User: How does a small helical binder grip a site made largely of β-strands, where small hydrophobic side chains lie among acidic groups and backbone atoms that need polar partners? The target is a bacterial DUF4926 domain-containing protein.

Target sequence: MPFELYTEVALARDLPDLRLRRGDLVKLVDHHVAPGGEEGFSIEVFNAVGETIAVSAVPTSALEALREDEVLSVRPLAGVG

Starting minibinder: SSLEERESELFAIYERVMQDFARNPPSQEAAREAVRQMEAIVDAEPDPEQRRALREKVARYARYMQRQIEIAARQ

Expert: It has to cover nonpolar surface while compensating any polar groups it takes away from water. Every structure and binding outcome here is computed from models of the complex, and none is measured. The starting design has no reliable placement on the target, so its contacts are unknown.

User: Take F11V, in the binder's first helix. Does it favour binding or disfavour it?

Expert: Disfavours it, by prediction, so the start remains the current lead. Valine is smaller than phenylalanine and less suited to a helix, but neither design settles on the target, so contacts cannot explain the result.

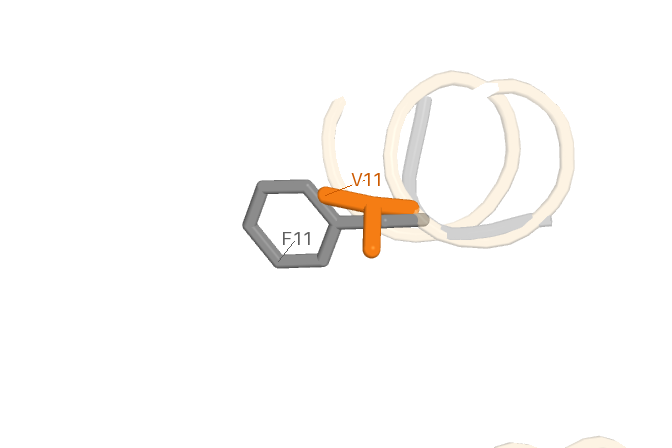
F11V, with the old binder laid onto the new pose, the old side chain gray and the new orange; target residues, blue in close-ups, are too distant to draw. Only one of the repeated predictions is pictured each time, with dashes for its possible hydrogen bonds; only those that persist from model to model count as bonds in the text.

User: E7Q removes a negative charge from the same helix. Is binding up, down, or flat?

Expert: Flat, as modelled, and the substitution is not kept. The binder's placement stays uncertain.

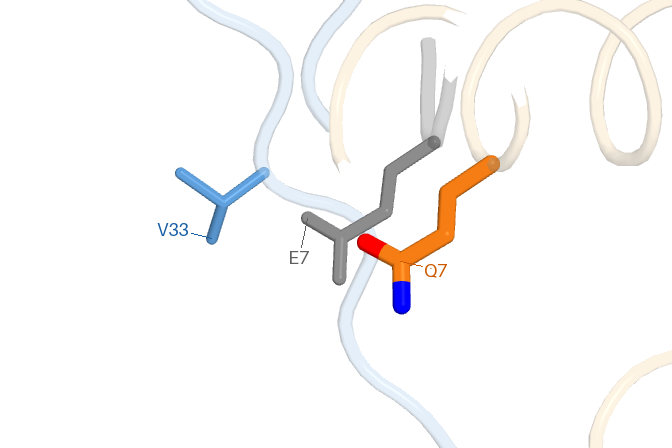
E7Q, with target V33.

User: Does Q68R, in the binder's third helix, weaken the interaction?

Expert: No, the predicted interaction is essentially unaffected. A positive charge here yields no dependable binding arrangement, and the current lead stands.

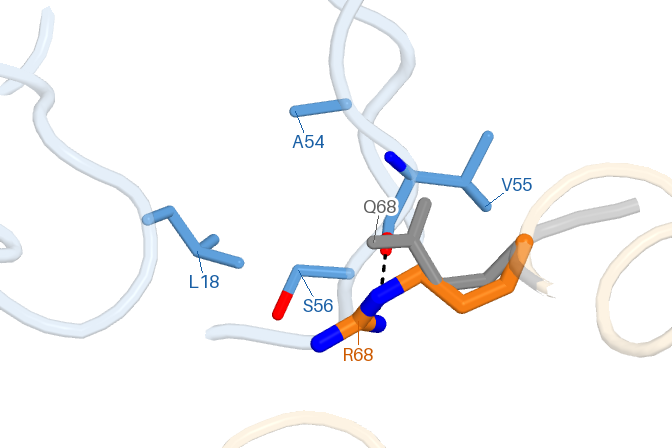
Q68R, with target L18, A54, V55 and S56.

User: Is binding better after Y14P in the first helix, or not?

Expert: Not. It's predicted to be worse, with the complex still poorly defined. Proline lacks the backbone NH that a helix uses for hydrogen bonding, so it may distort the helix as well as removing an aromatic ring.

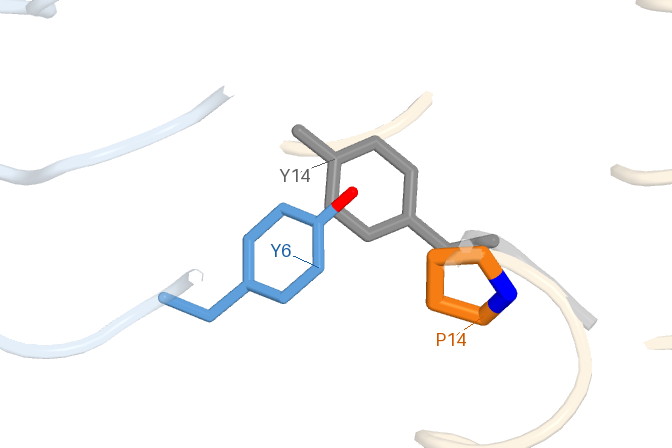
Y14P, with the old binder laid onto the new pose and target Y6 drawn.

User: Does Y64V, in the third helix, favour binding or disfavour it?

Expert: The prediction disfavours it. Losing a large ring and its hydroxyl could matter, though there are no trustworthy contacts to support that.

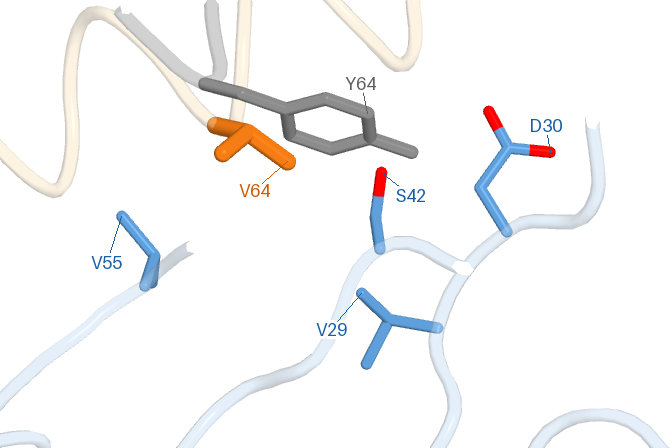
Y64V, with target V29, D30, S42 and V55.

User: Up, down, or flat: binding after Q68M?

Expert: Up, in the model, and this variant becomes the current lead. The binder now takes a well-defined position, with its M68 against target A54 and V55. Neither glutamine nor arginine achieves that, which suggests this small hydrophobic patch suits a flexible, nonpolar side chain.

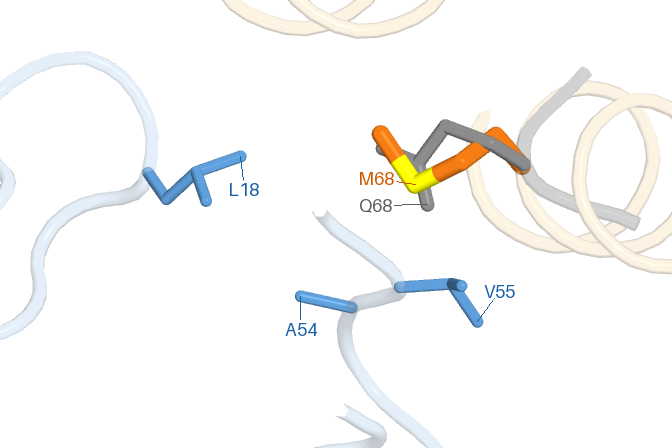
Q68M, with target L18, A54 and V55.

User: In that lead, binder R74 hydrogen-bonds to the backbone of target T52. Does R74Y weaken the interaction?

Expert: Yes, it weakens the predicted interaction, and the placement becomes unreliable. A rigid tyrosine probably cannot present its donor to that backbone as the long, flexible arginine does.

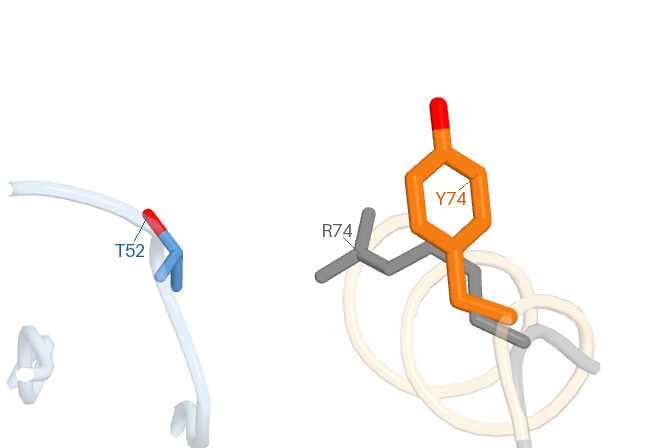
R74Y, with target T52.

User: Binder Y64 touches target V29, D30, S42 and V55, and hydrogen-bonds to D30 and the V29 backbone. Is binding better after Y64F?

Expert: No, it's computed to be worse, without a settled complex. Phenylalanine keeps the ring and lacks only the hydroxyl, so tyrosine's hydrogen bonding is the likely loss.

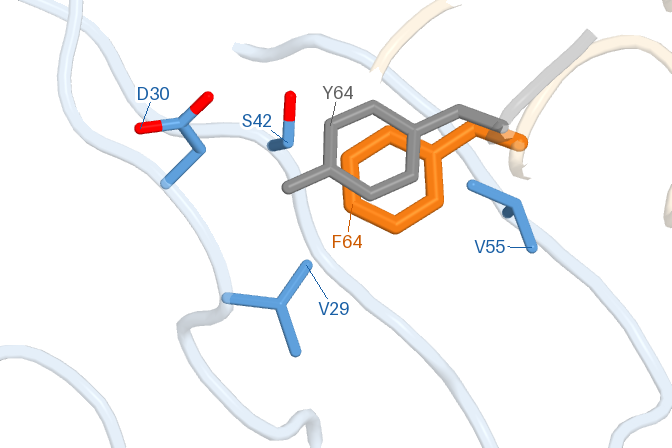
Y64F, with target V29, D30, S42 and V55.

User: Y64L puts an aliphatic side chain among those same neighbours. Does that favour binding or disfavour it?

Expert: Disfavours it, according to the prediction, and no contacts can be assigned. Leucine is hydrophobic and comfortable in a helix, but that apparently cannot replace a ring with a polar tip.

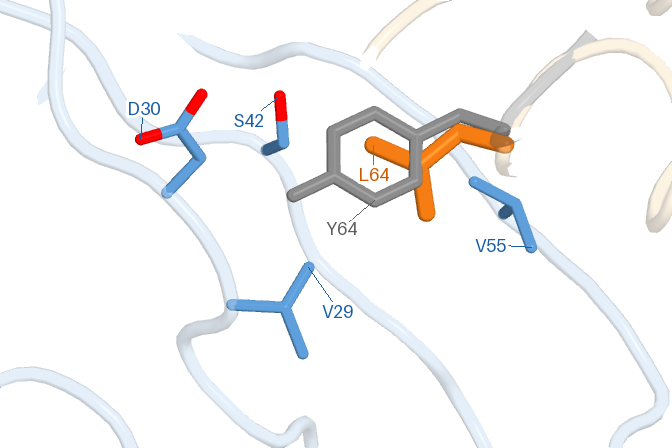
Y64L, with target V29, D30, S42 and V55.

User: And with that tyrosine changed to threonine, Y64T, is binding up, down, or flat?

Expert: Far down, as modelled, with no credible placement. Threonine has a hydroxyl, but probably holds it too close to the helix to reach the same partners. Together with valine, phenylalanine and leucine, it suggests the position needs both tyrosine's ring and its hydroxyl.

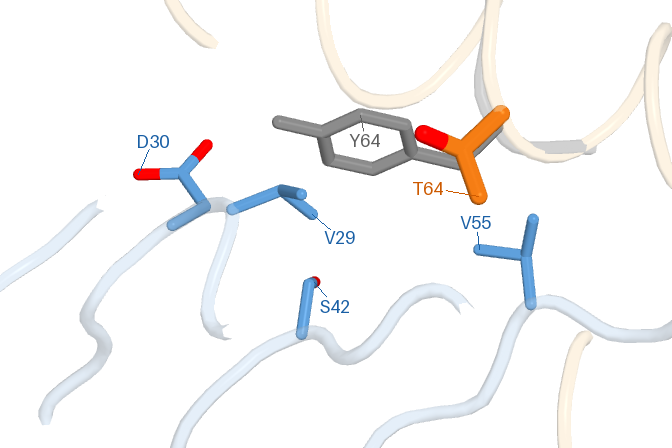
Y64T, laid onto the earlier design's pose, with target V29, D30, S42 and V55.

User: In the first helix, binder S8 hydrogen-bonds to the backbone of target V33 and lies against A34 and P35. Does S8L weaken the interaction?

Expert: Yes, weaker binding is expected, and the arrangement becomes uncertain. Leucine's side chain cannot make that bond, and its bulk may crowd a close approach to the target backbone.

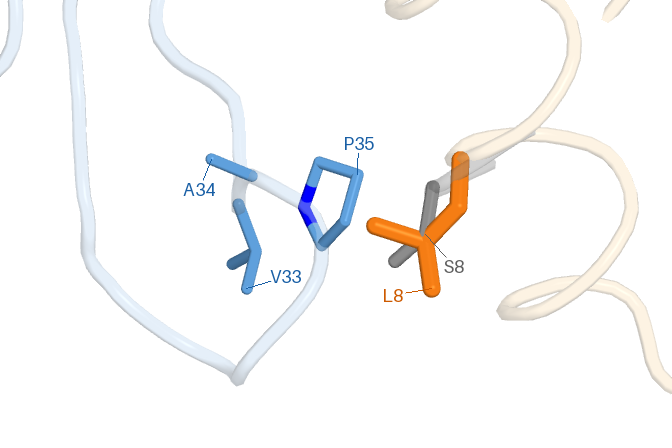
S8L, with target V33, A34 and P35.

User: Binder E7 only grazes target V33. Is binding better after E7Y, or not?

Expert: Not. Predicted binding is worse, and the binder loses its defined position. So marginal a contact does not explain the drop, especially as glutamine makes little difference here in the starting design.

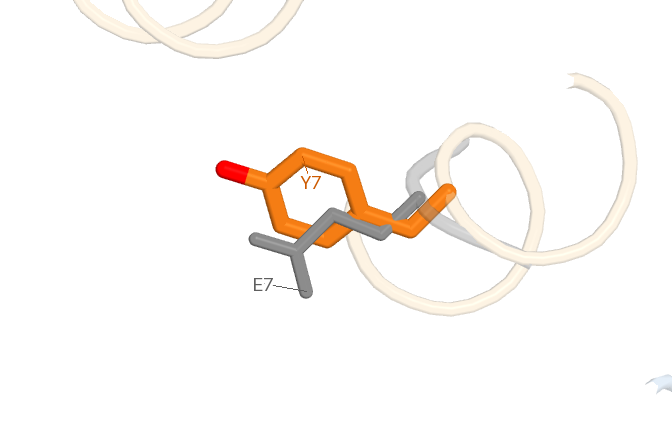
E7Y, with no target residue near enough to draw.

User: Binder R67, in the third helix, forms a salt bridge with target E44, hydrogen-bonds to T52, and touches T52 and V55. Does R67Y favour binding or disfavour it?

Expert: Disfavours it, in the model, leaving no dependable complex. Tyrosine has no positive charge to pair with the glutamate, which plausibly accounts for the loss.

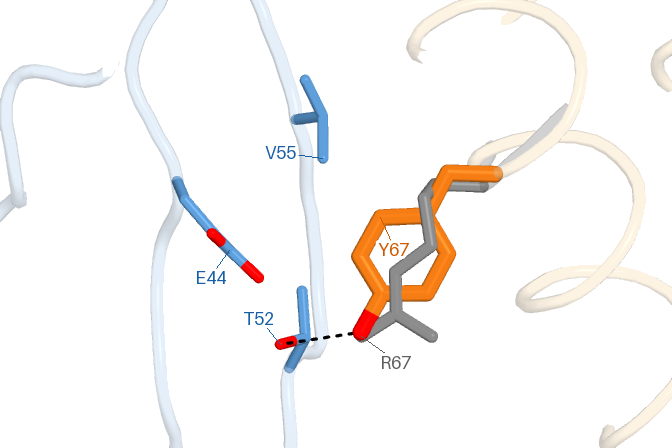
R67Y, with target E44, T52 and V55.

User: On the same helix, binder R60 rests against target D30 in a salt bridge. Up, down, or flat after R60K?

Expert: Down, by prediction, and the placement is again doubtful. Lysine keeps the charge, so the aspartate may need arginine's longer reach or its flat guanidinium group, which offers more hydrogen-bond donors.

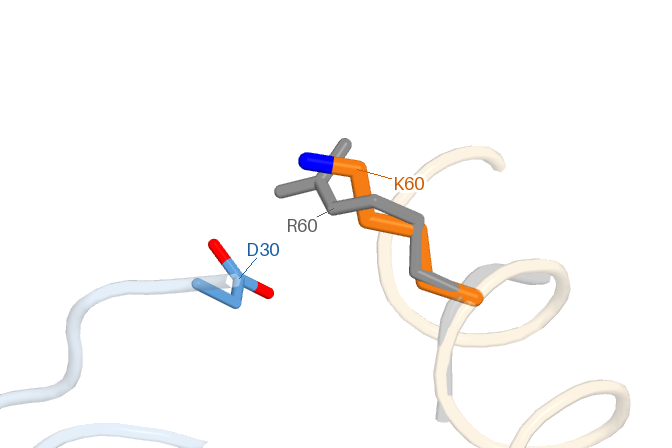
R60K, with target D30.

User: Binder R23, in the first helix, lies against target D17 and forms a salt bridge with it. Does R23H weaken the interaction?

Expert: Yes, the computed interaction weakens, and the new contacts are unclear. Histidine is shorter and mostly uncharged at neutral pH, so it likely gives up the ion pair. The current lead still carries only Q68M.

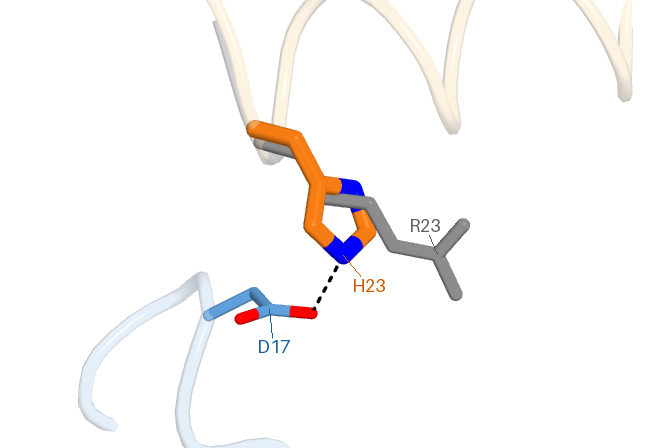
R23H, with target D17.

User: Binder F11 sits against target H32, A34 and A57. Is binding better after F11Y, or not?

Expert: Better, yes, as predicted, and F11Y joins Q68M in the current lead. Y11 touches the same residues. Elsewhere, binder A22 meets target D17, while binder Y64 loses its bond to the target's V29 backbone. The new hydroxyl shows no hydrogen bond to the target, so the contacts do not clearly explain the gain.

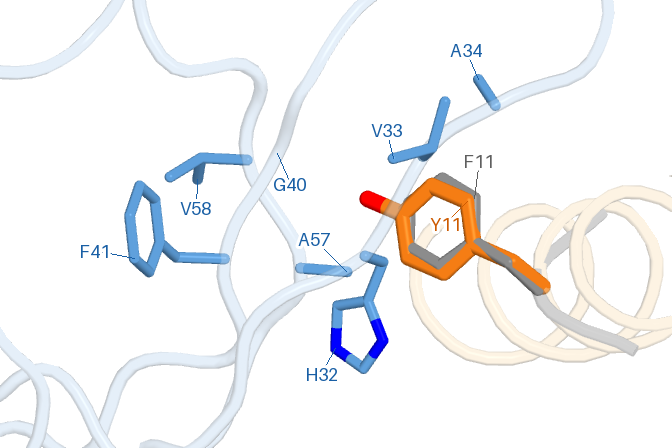
F11Y, with target residues including H32, V33, A34 and A57.

User: One helical turn along, binder E15 just brushes target A57. Is binding up, down, or flat after E15Y?

Expert: Up by a large margin in the prediction, so the current lead takes this substitution too. Y15 now lies firmly against target A57, and its ring probably covers that nonpolar spot better than a carboxylate can.

The surroundings also shift, which may contribute. Binder S8, Y11 and M18 gain contact with target A34, V33 and S56, respectively, while binder Y11, A22 and R67 lose contact with target A57, D17 and V55.

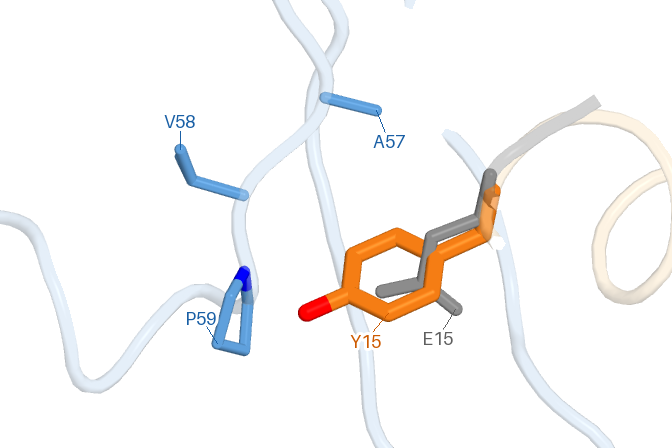
E15Y, with target A57, V58 and P59.

User: Binder Y11 now lies along target H32, V33 and A34. Does Y11E favour binding or disfavour it?

Expert: Strongly disfavours it, as modelled, so tyrosine stays. E11 still touches target H32 and V33 and adds a hydrogen bond to the V33 backbone, but leaves A34. Binder Y15 picks up target H32, A34 and P35, whereas binder S8 loses A34 and P35, and binder A12 loses P35. The first helix seems to reseat itself, and the new contacts apparently cannot repay the missing ring. That fits valine's poorer showing here too.

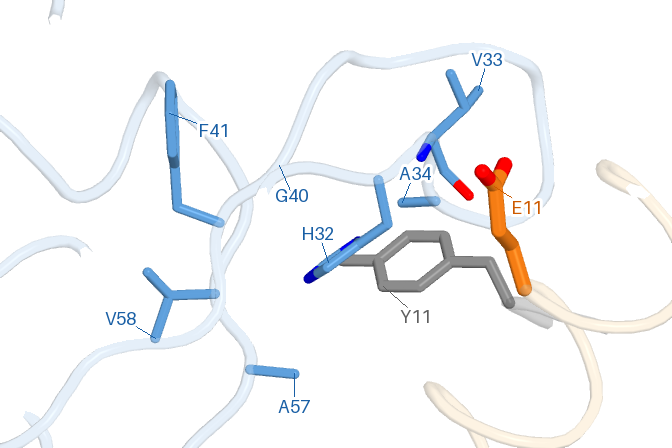
Y11E, with target residues including H32, V33 and A34.

User: Which design comes out best overall?

Expert: The one carrying F11Y, E15Y and Q68M. It has a confidently modelled interface and is predicted to bind far better than the start.

Final sequence: SSLEERESELYAIYYRVMQDFARNPPSQEAAREAVRQMEAIVDAEPDPEQRRALREKVARYARYMQRMIEIAARQ

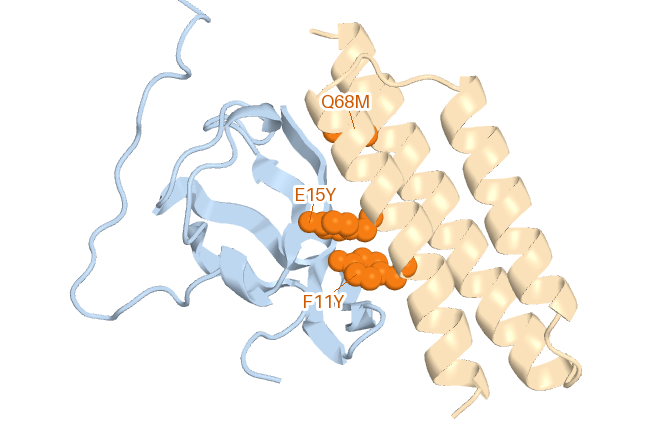
The whole final complex, with the target pale blue, the binder pale orange, and side chains that differ from the start as orange spheres.

User: What does this target want from a binder?

Expert: The predictions favour two helices that cover its nonpolar patches and meet its acidic residues with well-placed donors. On the binder's first helix, that means tyrosine at 11, along target H32 to A34, and tyrosine at 15, over target A57. Small, polar serine suits position 8, beside target A34 and P35, and arginine suits 23, near target D17.

On the third helix, they favour methionine at 68 against target V55, and tyrosine at 64, hydrogen-bonded to target D30. Arginines at 60 and 67 pair with target D30 and E44, and another at 74 reaches the target's T52 backbone. Binder M18, Y61 and I71 also line the interface, though no variant tests them.

The predictions argue against losing the ring at 11, losing the ring or hydroxyl at 64, putting a bulky residue at 8 or tyrosine at 7, and leaving 68 polar. They also disfavour proline at 14, where the binder's tyrosine hydrogen-bonds to target S42 in the final model. The interface arginines are best kept, since even lysine at 60 lowers predicted binding.